The target is a putative secreted protein from Pirellulaceae.

Target sequence, possibly a single domain: MKRRMKFSLATLLAAVAVSAAWFSHIHNSAANQRDATVWLDSIHTGLWRYDSDPQHAGFADPATRDSRGTVEPLFGPDYVHDIEEVLAYDPALGNLNQIAKLRKLTTLNIGSDTQLDLSALPKLSHLKQLTIHAQGINTLEPLHHMAALDSVLIIDTPVDPNELAALKNARPELQIQVTP

Starting minibinder: MSKRKREIIEKIEEIKELLKRTLAKMLEAHDPLPTDDPEIKKEVRNAINKVAVEIWKAEKKLDKIAKEA

Predicted complex (target, then binder):
């Protein structure tokens, strides 16, 4: 008779493994967000906005960011909410590796005084809107395969016309605007 | 550091904080446009993002002034 409820050791171990995987995913996601927000606090101008919590619907206030960045050791907003929008302006910003930790980003606004390397952007599989102001852009090739990307705005940034033509050919539906 | 230099730096930091707060509020306000017209949404977003760049340029100029004071 030993299968009346079918709660075998194998079933218990599977439930534990699923629960541990679920918590590990949430913890890693929260840690990545915390690391990125610590970095955003360290640059010249870093702003971020969470997805759907009315208390976090606005961009982070510097005073509020200081409170969130100091100690909340247990359960800050990074465990339950995803950062969906970032503005990152810094004269020395050259690569986007810290920003790429925010995998749920839908909107990104970047400012730099350097030649910008976009190679990390394809990690942002949900990115819909991209705005760039920089001294230059190494290549637009990373944008060719970003399926969620709908709009690119390039402000006061020199761009190689061959790179623009290649991007338009690779992504004819993508809205690309280059303005002074 | 002289008293005058310290006062200049403090005032510049106040202005930069106001600019940062203004930028955040401006980006928040444009998001819920009461229209579905994609051209109007695009033009407003472009205008707002261009202003964001100008705010940043102003902040960098204020930093230079503070460093040279």
């Amino acid at each position: 008779m030993k299968r009346r409820m079918k709660f075998s050791l194998a079933t218990l171990l599977a439930a534990v493994a699923v629960s541990a995987a679920w918590f590990s995913h949430i913890h890693n996601s929260a840690a990545n967000q915390r690391d990125a927000t610590v970095w955003l606090d360290s640059i010249h101008t870093g702003l971020w906005r969470y997805d759907s919590d009315p208390q976090h619907a606005g961009f982070a206030d510097p005073a509020t960011r200081d409170s969130r960045g100091t100690v909340e050791p247990l359960f800050g907003p990074d465990y339950v909410h995803d950062i969906e929008e970032v503005l990152a302006y810094d004269p020395a910003l050259g690569n986007l590796n810290q920003i790429a930790k925010l995998r749920k980003l839908t909107t990104l606004n970047i400012g730099s005084d350097t030649q910008l390397d976009l190679s990390a952007l394809p990690k942002l599989s949900h990115l819909k809107q991209l705005t760039i102001h920089a001294q230059g852009i190494n290549t637009l090739e990373p944008l060719h395969h970003m399926a969620a990307l709908d709009s690119v705005l390039i402000i006061d940034t020199p761009v190689d016309p061959n790179e623009l033509a290649a991007l338009k050919n690779a992504r004819p539906e993508l809205q690309i605007q280059v303005t002074p | 550091m002289s008293k005058r230099k310290r006062e200049i730096i403090e005032k510049i930091e106040e202005i930069k904080e106001l600019l940062k707060r203004t930028l955040a509020k401006m980006l928040e306000a444009h998001d819920p446009l009461p229209t579905d017209d994609p051209e109007i949404k695009k033009e407003v977003r472009n205008a707002i993002n261009k202003v964001a760049v100008e705010i940043w340029k102003a902040e960098k100029k204020l930093d230079k002034i503070a460093k040279e004071a």

All structures and binding outcomes here are computed rather than measured.

## Candidate 1

Predicted binding verdict for Leu23Val, Leu27Tyr and Lys57Arg in the binder: worsened. On the first helix, the shorter Val23 keeps the target's Leu47 but loses Leu87. Tyr27 picks up Leu87 and hydrogen-bonds to target Asn109, while Arg57 preserves the salt bridge to target Asp156. These contacts do not clearly explain the decline. The starting design remains the parent.

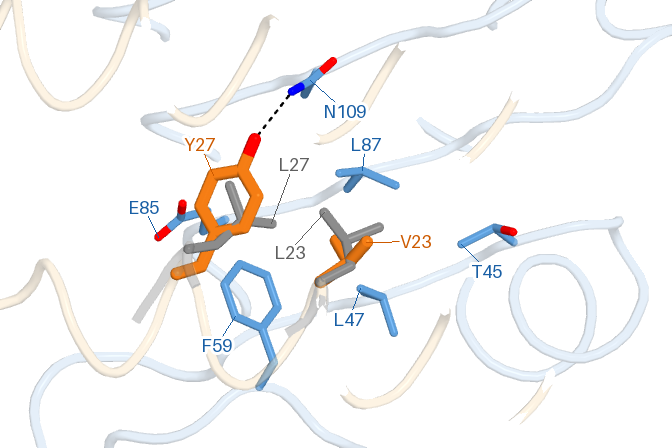
Leu27Tyr and Leu23Val near target Leu47, Phe59, Leu87 and Asn109, with old side chains gray, new ones orange and target residues blue. Each close-up shows one of several predicted models, with close polar atoms joined by dashes; the description keeps to bonds found in a majority of the models.

## Candidate 2

The Asn46Lys and Asn49Asp replacements seem to help predicted binding. Both lie on the second helix, facing the target's strands. Lys46 stays against target Leu153 but gives up a hydrogen bond to Gln177. Asp49 keeps the hydrogen bonds to target Asn109 and Thr131 and also reaches Leu153. Its carboxylate may be a stronger acceptor than the amide, though neither replacement is tested alone. This becomes the parent.

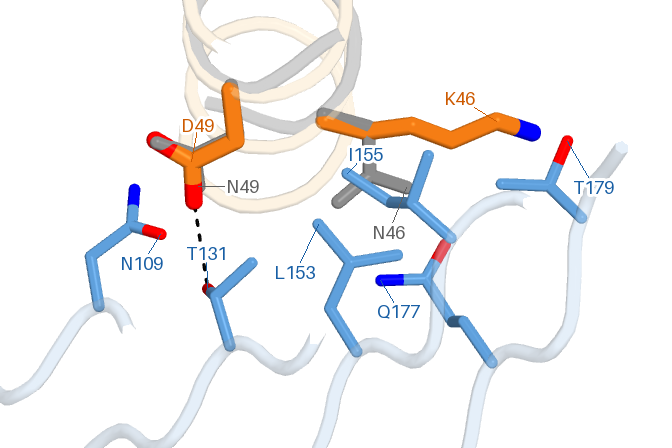
Asn49Asp and Asn46Lys beside target Asn109, Thr131, Leu153 and Gln177.

## Candidate 3

The Lys20Arg, Asp49Glu and Lys57Asn variant is predicted to bind far worse than the parent. No reliable complex emerges. The longer Glu49 may overshoot the target's Asn109 and Thr131, and neutral Asn57 cannot form a salt bridge with Asp156. Arg20 keeps a positive charge where the parent's lysine sits near target Arg65.

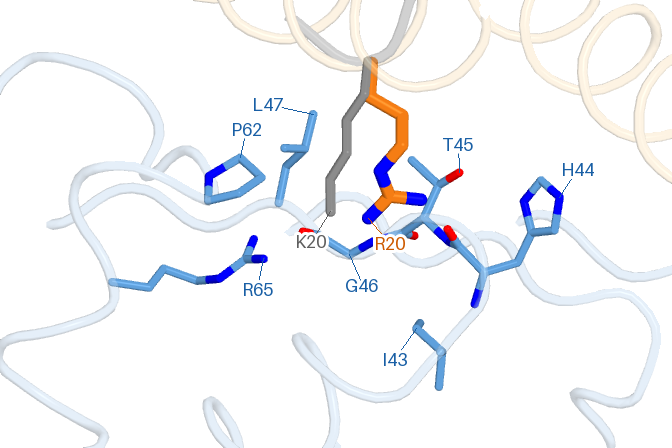
Lys20Arg laid onto the parent's pose, near target Leu47 and Arg65.

## Candidate 4

With Lys46Tyr, Lys60Leu and Asp63Tyr, the binder is expected to bind much less avidly. Tyr46 rests against target Leu153 and Gln177. Farther along the helix, Leu60 and Tyr63 both meet target Pro91, but the salt bridge to Asp113 and hydrogen bond to His44 disappear. Nonpolar contact may be a poor substitute at this polar end of the site.

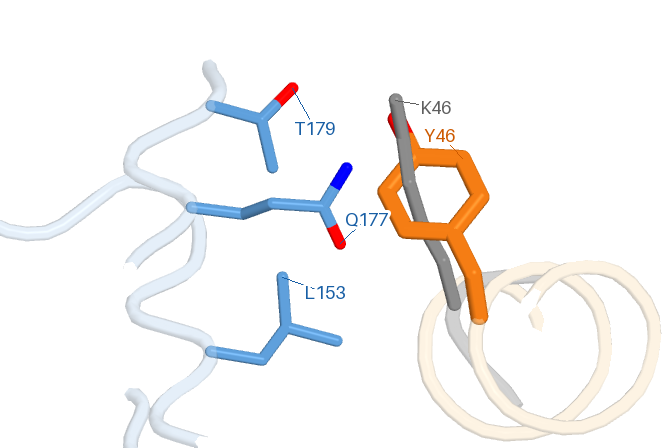
Lys46Tyr beside target Leu153, Gln177 and Thr179.

## Candidate 5

Modelled binding verdict for Glu28Ala and Val53His: greatly worsened. Glu28 lies along the target's Gly58–Phe59 loop and hydrogen-bonds to its backbone, whereas alanine only grazes it. His53 keeps valine's contacts with target His133 and Ile155 and adds Asp156, but binder Lys50 loses Ile155 and its hydrogen bond to Thr179. Both a released loop and crowding by histidine are plausible causes.

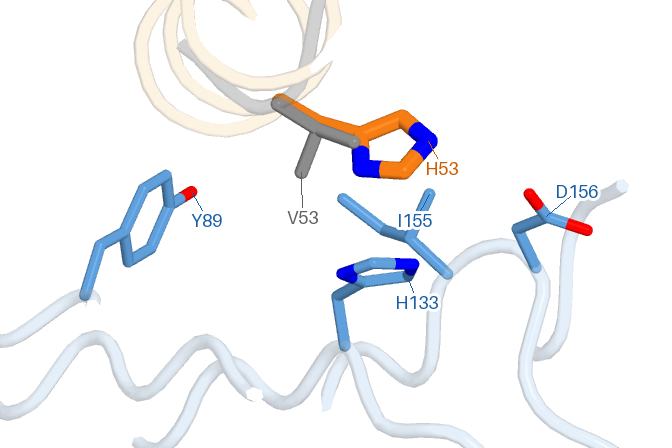
Val53His among target Tyr89, His133, Ile155 and Asp156.

## Candidate 6

The Lys42Asn and Arg45Val changes seem to hurt predicted binding badly. The parent's long side chains reach target Gln175 and Gln129, and Arg45 pairs with Glu85. The shorter, neutral replacements hardly reach the surface, and binder Glu28 also loses hold of target Phe59. Reach probably matters here.

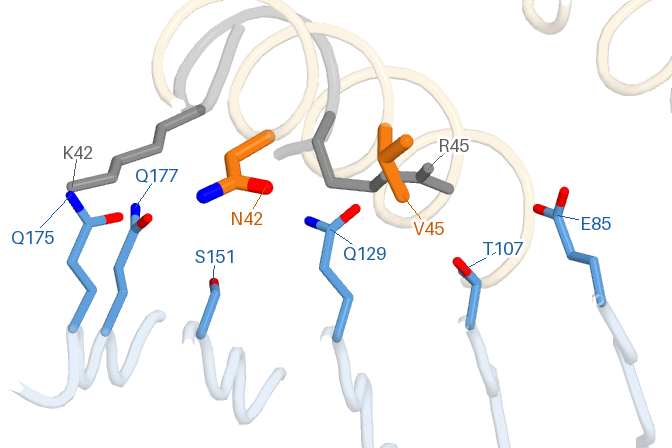
Arg45Val and Lys42Asn facing target Glu85, Gln129 and Gln175.

## Candidate 7

The Leu27Val and Lys50Glu variant is modelled as a worse binder than the parent. Val27 retains target Phe59 but loses Leu87, thinning the hydrophobic contact. Glu50 keeps lysine's packing against target Ile155 and Thr179 and the hydrogen bond to Thr179, so the contacts show no cost from reversing the charge.

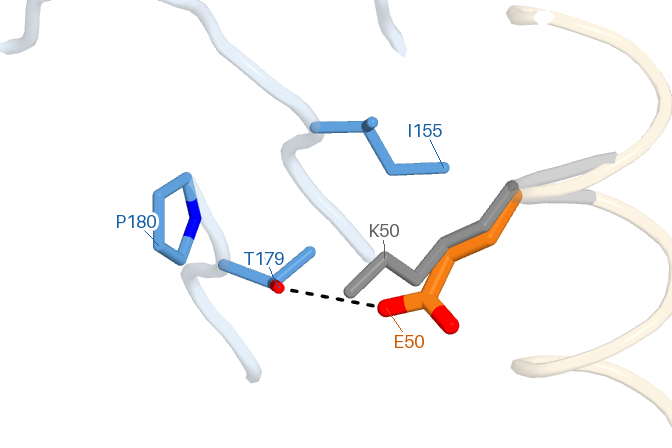
Lys50Glu near target Ile155, Thr179 and Pro180.

## Candidate 8

With Lys20Leu, Asp31Gln and Asp49Lys, the prediction is for far less avid binding. The binder finds no dependable placement. Gln31, in the connecting loop, lacks the charge that pairs with target Arg49. Binder Lys49 cannot accept hydrogen bonds from target Asn109 and Thr131 as aspartate can. Either loss could outweigh any benefit of Leu20 removing a positive charge near target Arg65.

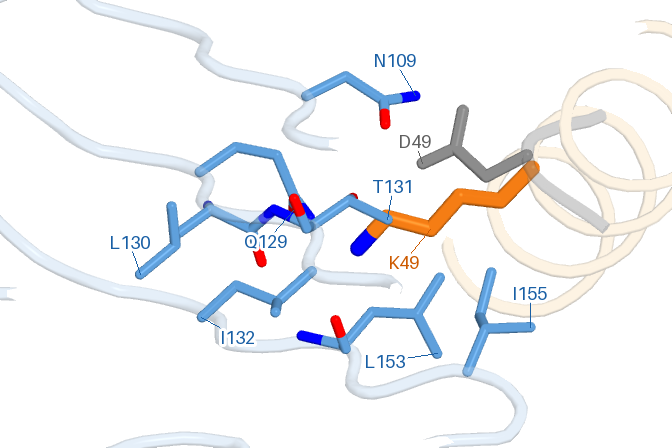
Asp49Lys laid onto the parent's pose, beside target Asn109, Thr131 and Leu153.

## Candidate 9

Computed binding verdict for Glu28Met, Asp31Arg and Lys60Leu: much worsened. The model cannot settle on a complex. Met28 lacks the carboxylate that holds the target's Phe59 backbone, Arg31 would face target Arg49 with a like charge, and Leu60 cannot pair with Asp113. Three polar links are removed together, so their shares are unknown.

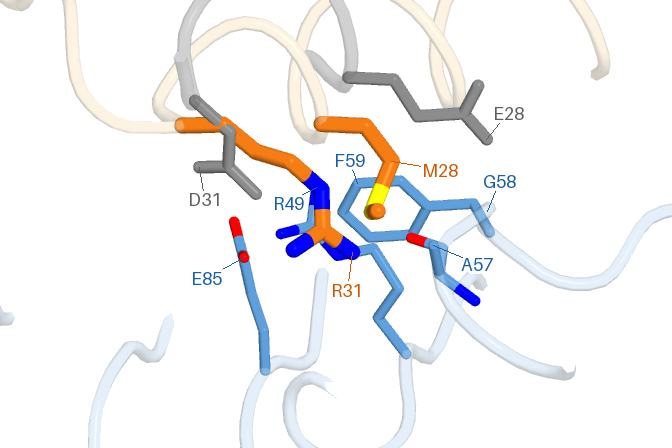
Asp31Arg and Glu28Met laid onto the parent's pose, near target Arg49, Gly58 and Phe59.

## Candidate 10

The Lys20Arg, Arg45Glu and Ala52Ile changes seem to hurt the modelled binding severely. No trustworthy arrangement results. Glu45 would turn the salt bridge with target Glu85 into repulsion, and Ile52 may be too bulky where alanine meets target Tyr89. Arg20 again keeps a positive charge near target Arg65.

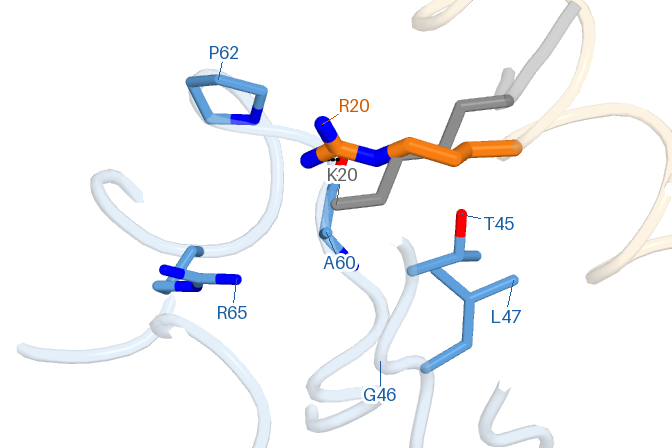
Lys20Arg near target Leu47, Pro62 and Arg65.

## Candidate 11

The Lys3Arg and Glu59Phe variant is predicted to bind about as well as the parent. Position 3 has no lasting target contact with either residue. Binder Phe59 still leans on target His44 but lacks glutamate's hydrogen bond to Thr45, suggesting that this bond is dispensable. The parent is kept.

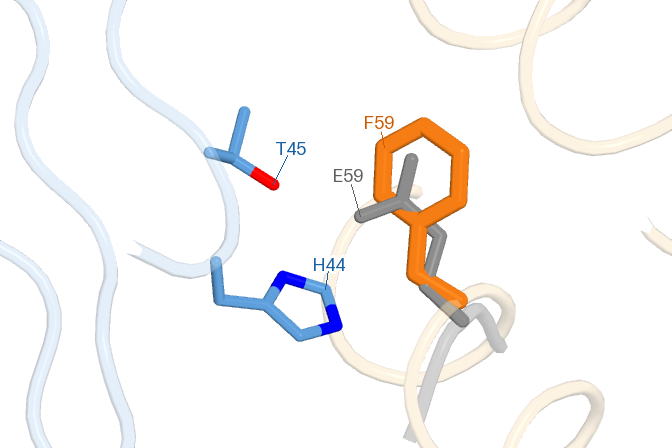
Glu59Phe beside target His44 and Thr45.

## Candidate 12

With Arg4Ser, Glu28Asp and Glu59Gly, the binder may well bind more avidly, according to the prediction. Asp28 hydrogen-bonds to the backbone of target Ala60 as well as Phe59, and binder Ala24 gains contact with Ala60. The shorter acid may fit this loop more closely, though it is not tested alone. Position 4 stays off the interface, Gly59 only brushes target His44, and binder Arg45 loses its salt bridge to Glu85. This becomes the parent.

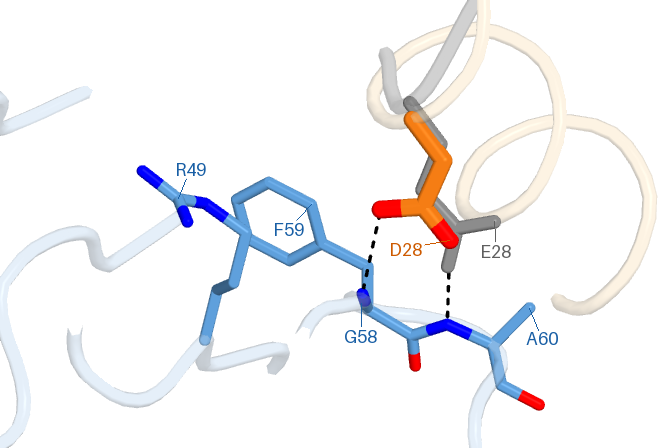
Glu28Asp against target Gly58, Phe59 and Ala60.

## Candidate 13

Predicted binding verdict for Ala24His, Val53Ala and Gly59Ser: worsened. His24 gains a hydrogen bond to target Asp61 but loses Phe59 and Ala60, and binder Asp28 loses its bond to Ala60. Histidine may hold the loop away. Ala53 no longer reaches target Ile155, while Ser59, like glycine, scarcely meets His44.

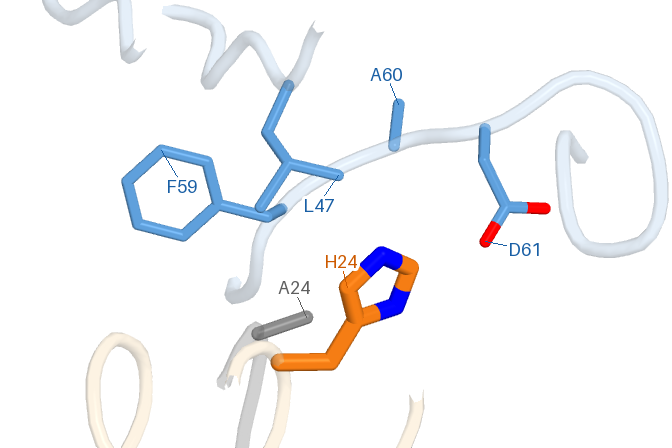
Ala24His among target Leu47, Phe59, Ala60 and Asp61.

## Candidate 14

The Asp28Glu, Arg45Val and Asp63Val changes seem to hurt predicted binding greatly. No convincing complex forms. Val45 is probably too short for target Gln129, and Val63 cannot hydrogen-bond to His44. Glu28 is compatible with the interface in earlier parents, so the valines are the likelier cause.

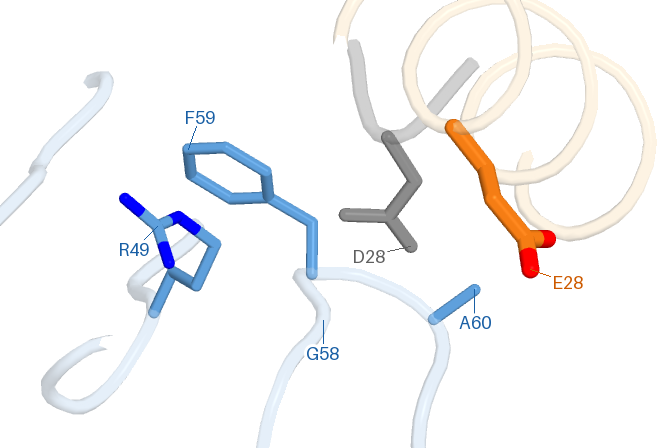
Asp28Glu laid onto the parent's pose, beside target Gly58, Phe59 and Ala60.

## Candidate 15

The Ile40Phe and Lys50Met variant is computed to be a worse binder than the parent. Position 40 makes no consistent target contact before or after. Met50 still lies against target Ile155 and Thr179 but loses the hydrogen bond to Thr179, which may account for the decline.

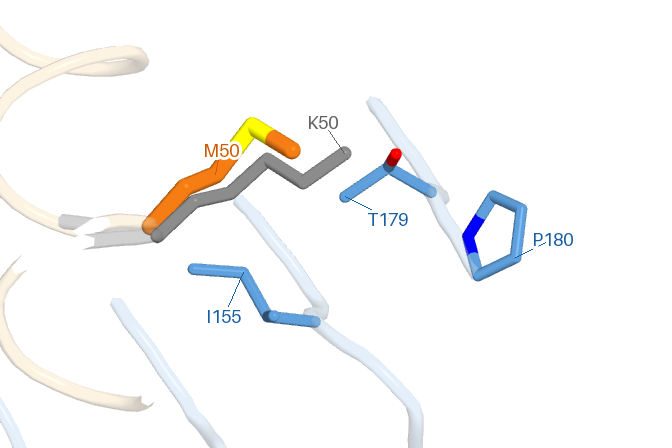
Lys50Met near target Ile155, Thr179 and Pro180.

## Candidate 16

With Lys3Glu and Glu10Lys, the binder is expected to bind much as before. Both positions sit early in the first helix and have no persistent target contact, which probably explains why the charge reversals matter little. The parent is kept.

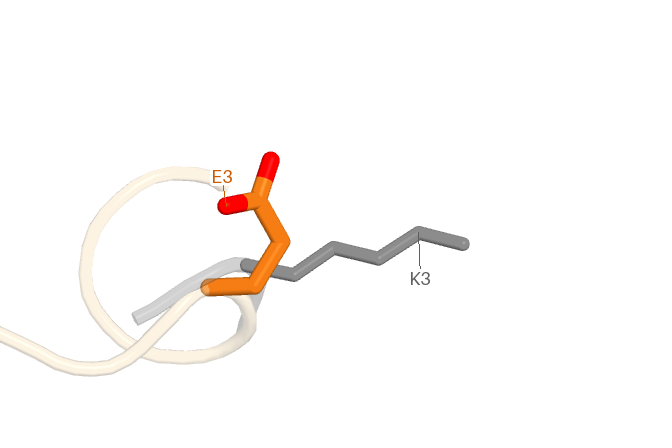
Lys3Glu, with no target residue close enough to be drawn.

## Candidate 17

Modelled binding verdict for Lys46Asn and Lys50Met: worsened. Asn46 keeps target Leu153 and regains the starting hydrogen bond to Gln177. Met50 retains Ile155 but loses Thr179 altogether. Both Met50 candidates decline, which suggests a preference for a polar tip here.

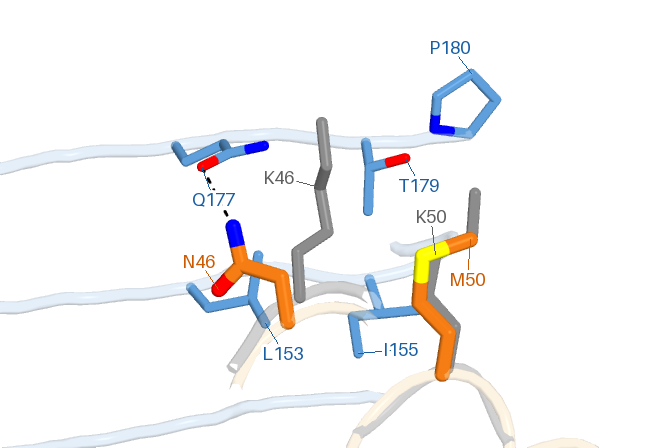
Lys46Asn and Lys50Met beside target Leu153, Ile155, Gln177 and Thr179.

## Candidate 18

The Leu23Gln, Glu43Met and Lys57Gln changes seem to hurt computed binding. Gln23 keeps both contacts but puts a polar amide against target Leu47 and Leu87. Gln57 trades the salt bridge with target Asp156 for a hydrogen bond to His133. Either could be costly, while Met43 loses only a faint contact with target Gln177.

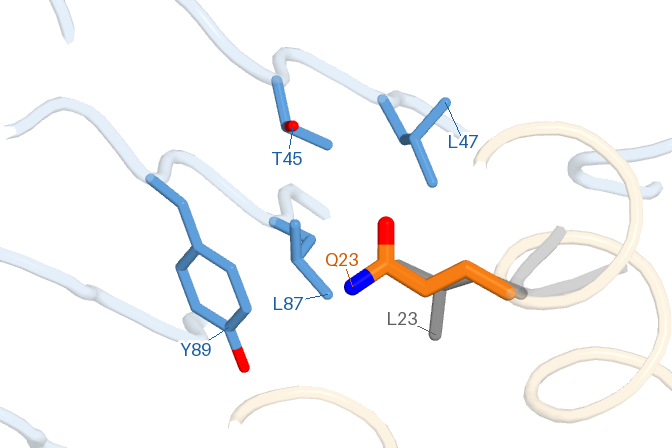
Leu23Gln near target Leu47, Leu87 and Tyr89.

## What the predictions favor

Candidate 12 is the best design overall, with a confidently modelled interface and better predicted binding than the start. It carries Arg4Ser, Glu28Asp, Asn46Lys, Asn49Asp and Glu59Gly.

Final sequence: MSKSKREIIEKIEEIKELLKRTLAKMLDAHDPLPTDDPEIKKEVRKAIDKVAVEIWKAGKKLDKIAKEA

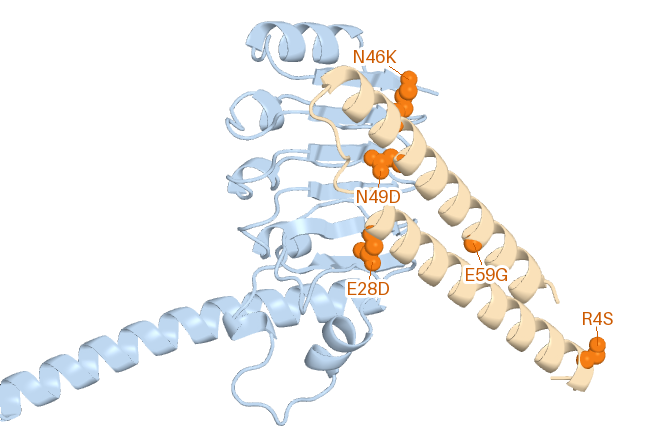
The final complex, with the target pale blue, the binder pale orange and side chains that differ from the start as orange spheres.

These preferences are inferred from grouped replacements. On the binder's first helix, the predictions favor leucines at 23 and 27 against the target's Leu47, Leu87 and Phe59 patch, a small residue at 24, and aspartate at 28 for the backbone of target Phe59 and Ala60.

On the second helix, they favor aspartate at 49 for target Asn109 and Thr131, long basic side chains at 42, 45 and 46, and lysine at 50 for Ile155 and Thr179. Small Ala52 and Val53 fit against target Tyr89, His133 and Ile155. Trp56, never replaced, has the broadest contacts, including target His44, Tyr89 and His133. Binder Lys57 and Lys60 pair with target Asp156 and Asp113, and Asp63 bonds to His44. Binder positions 3, 4, 10 and 59 appear tolerant.

The predictions argue against enlarging binder positions 24, 49 or 52, shortening 42 or 45, removing the acid at 28 or 31, and exchanging the polar groups at 50, 60 or 63 for hydrophobic ones.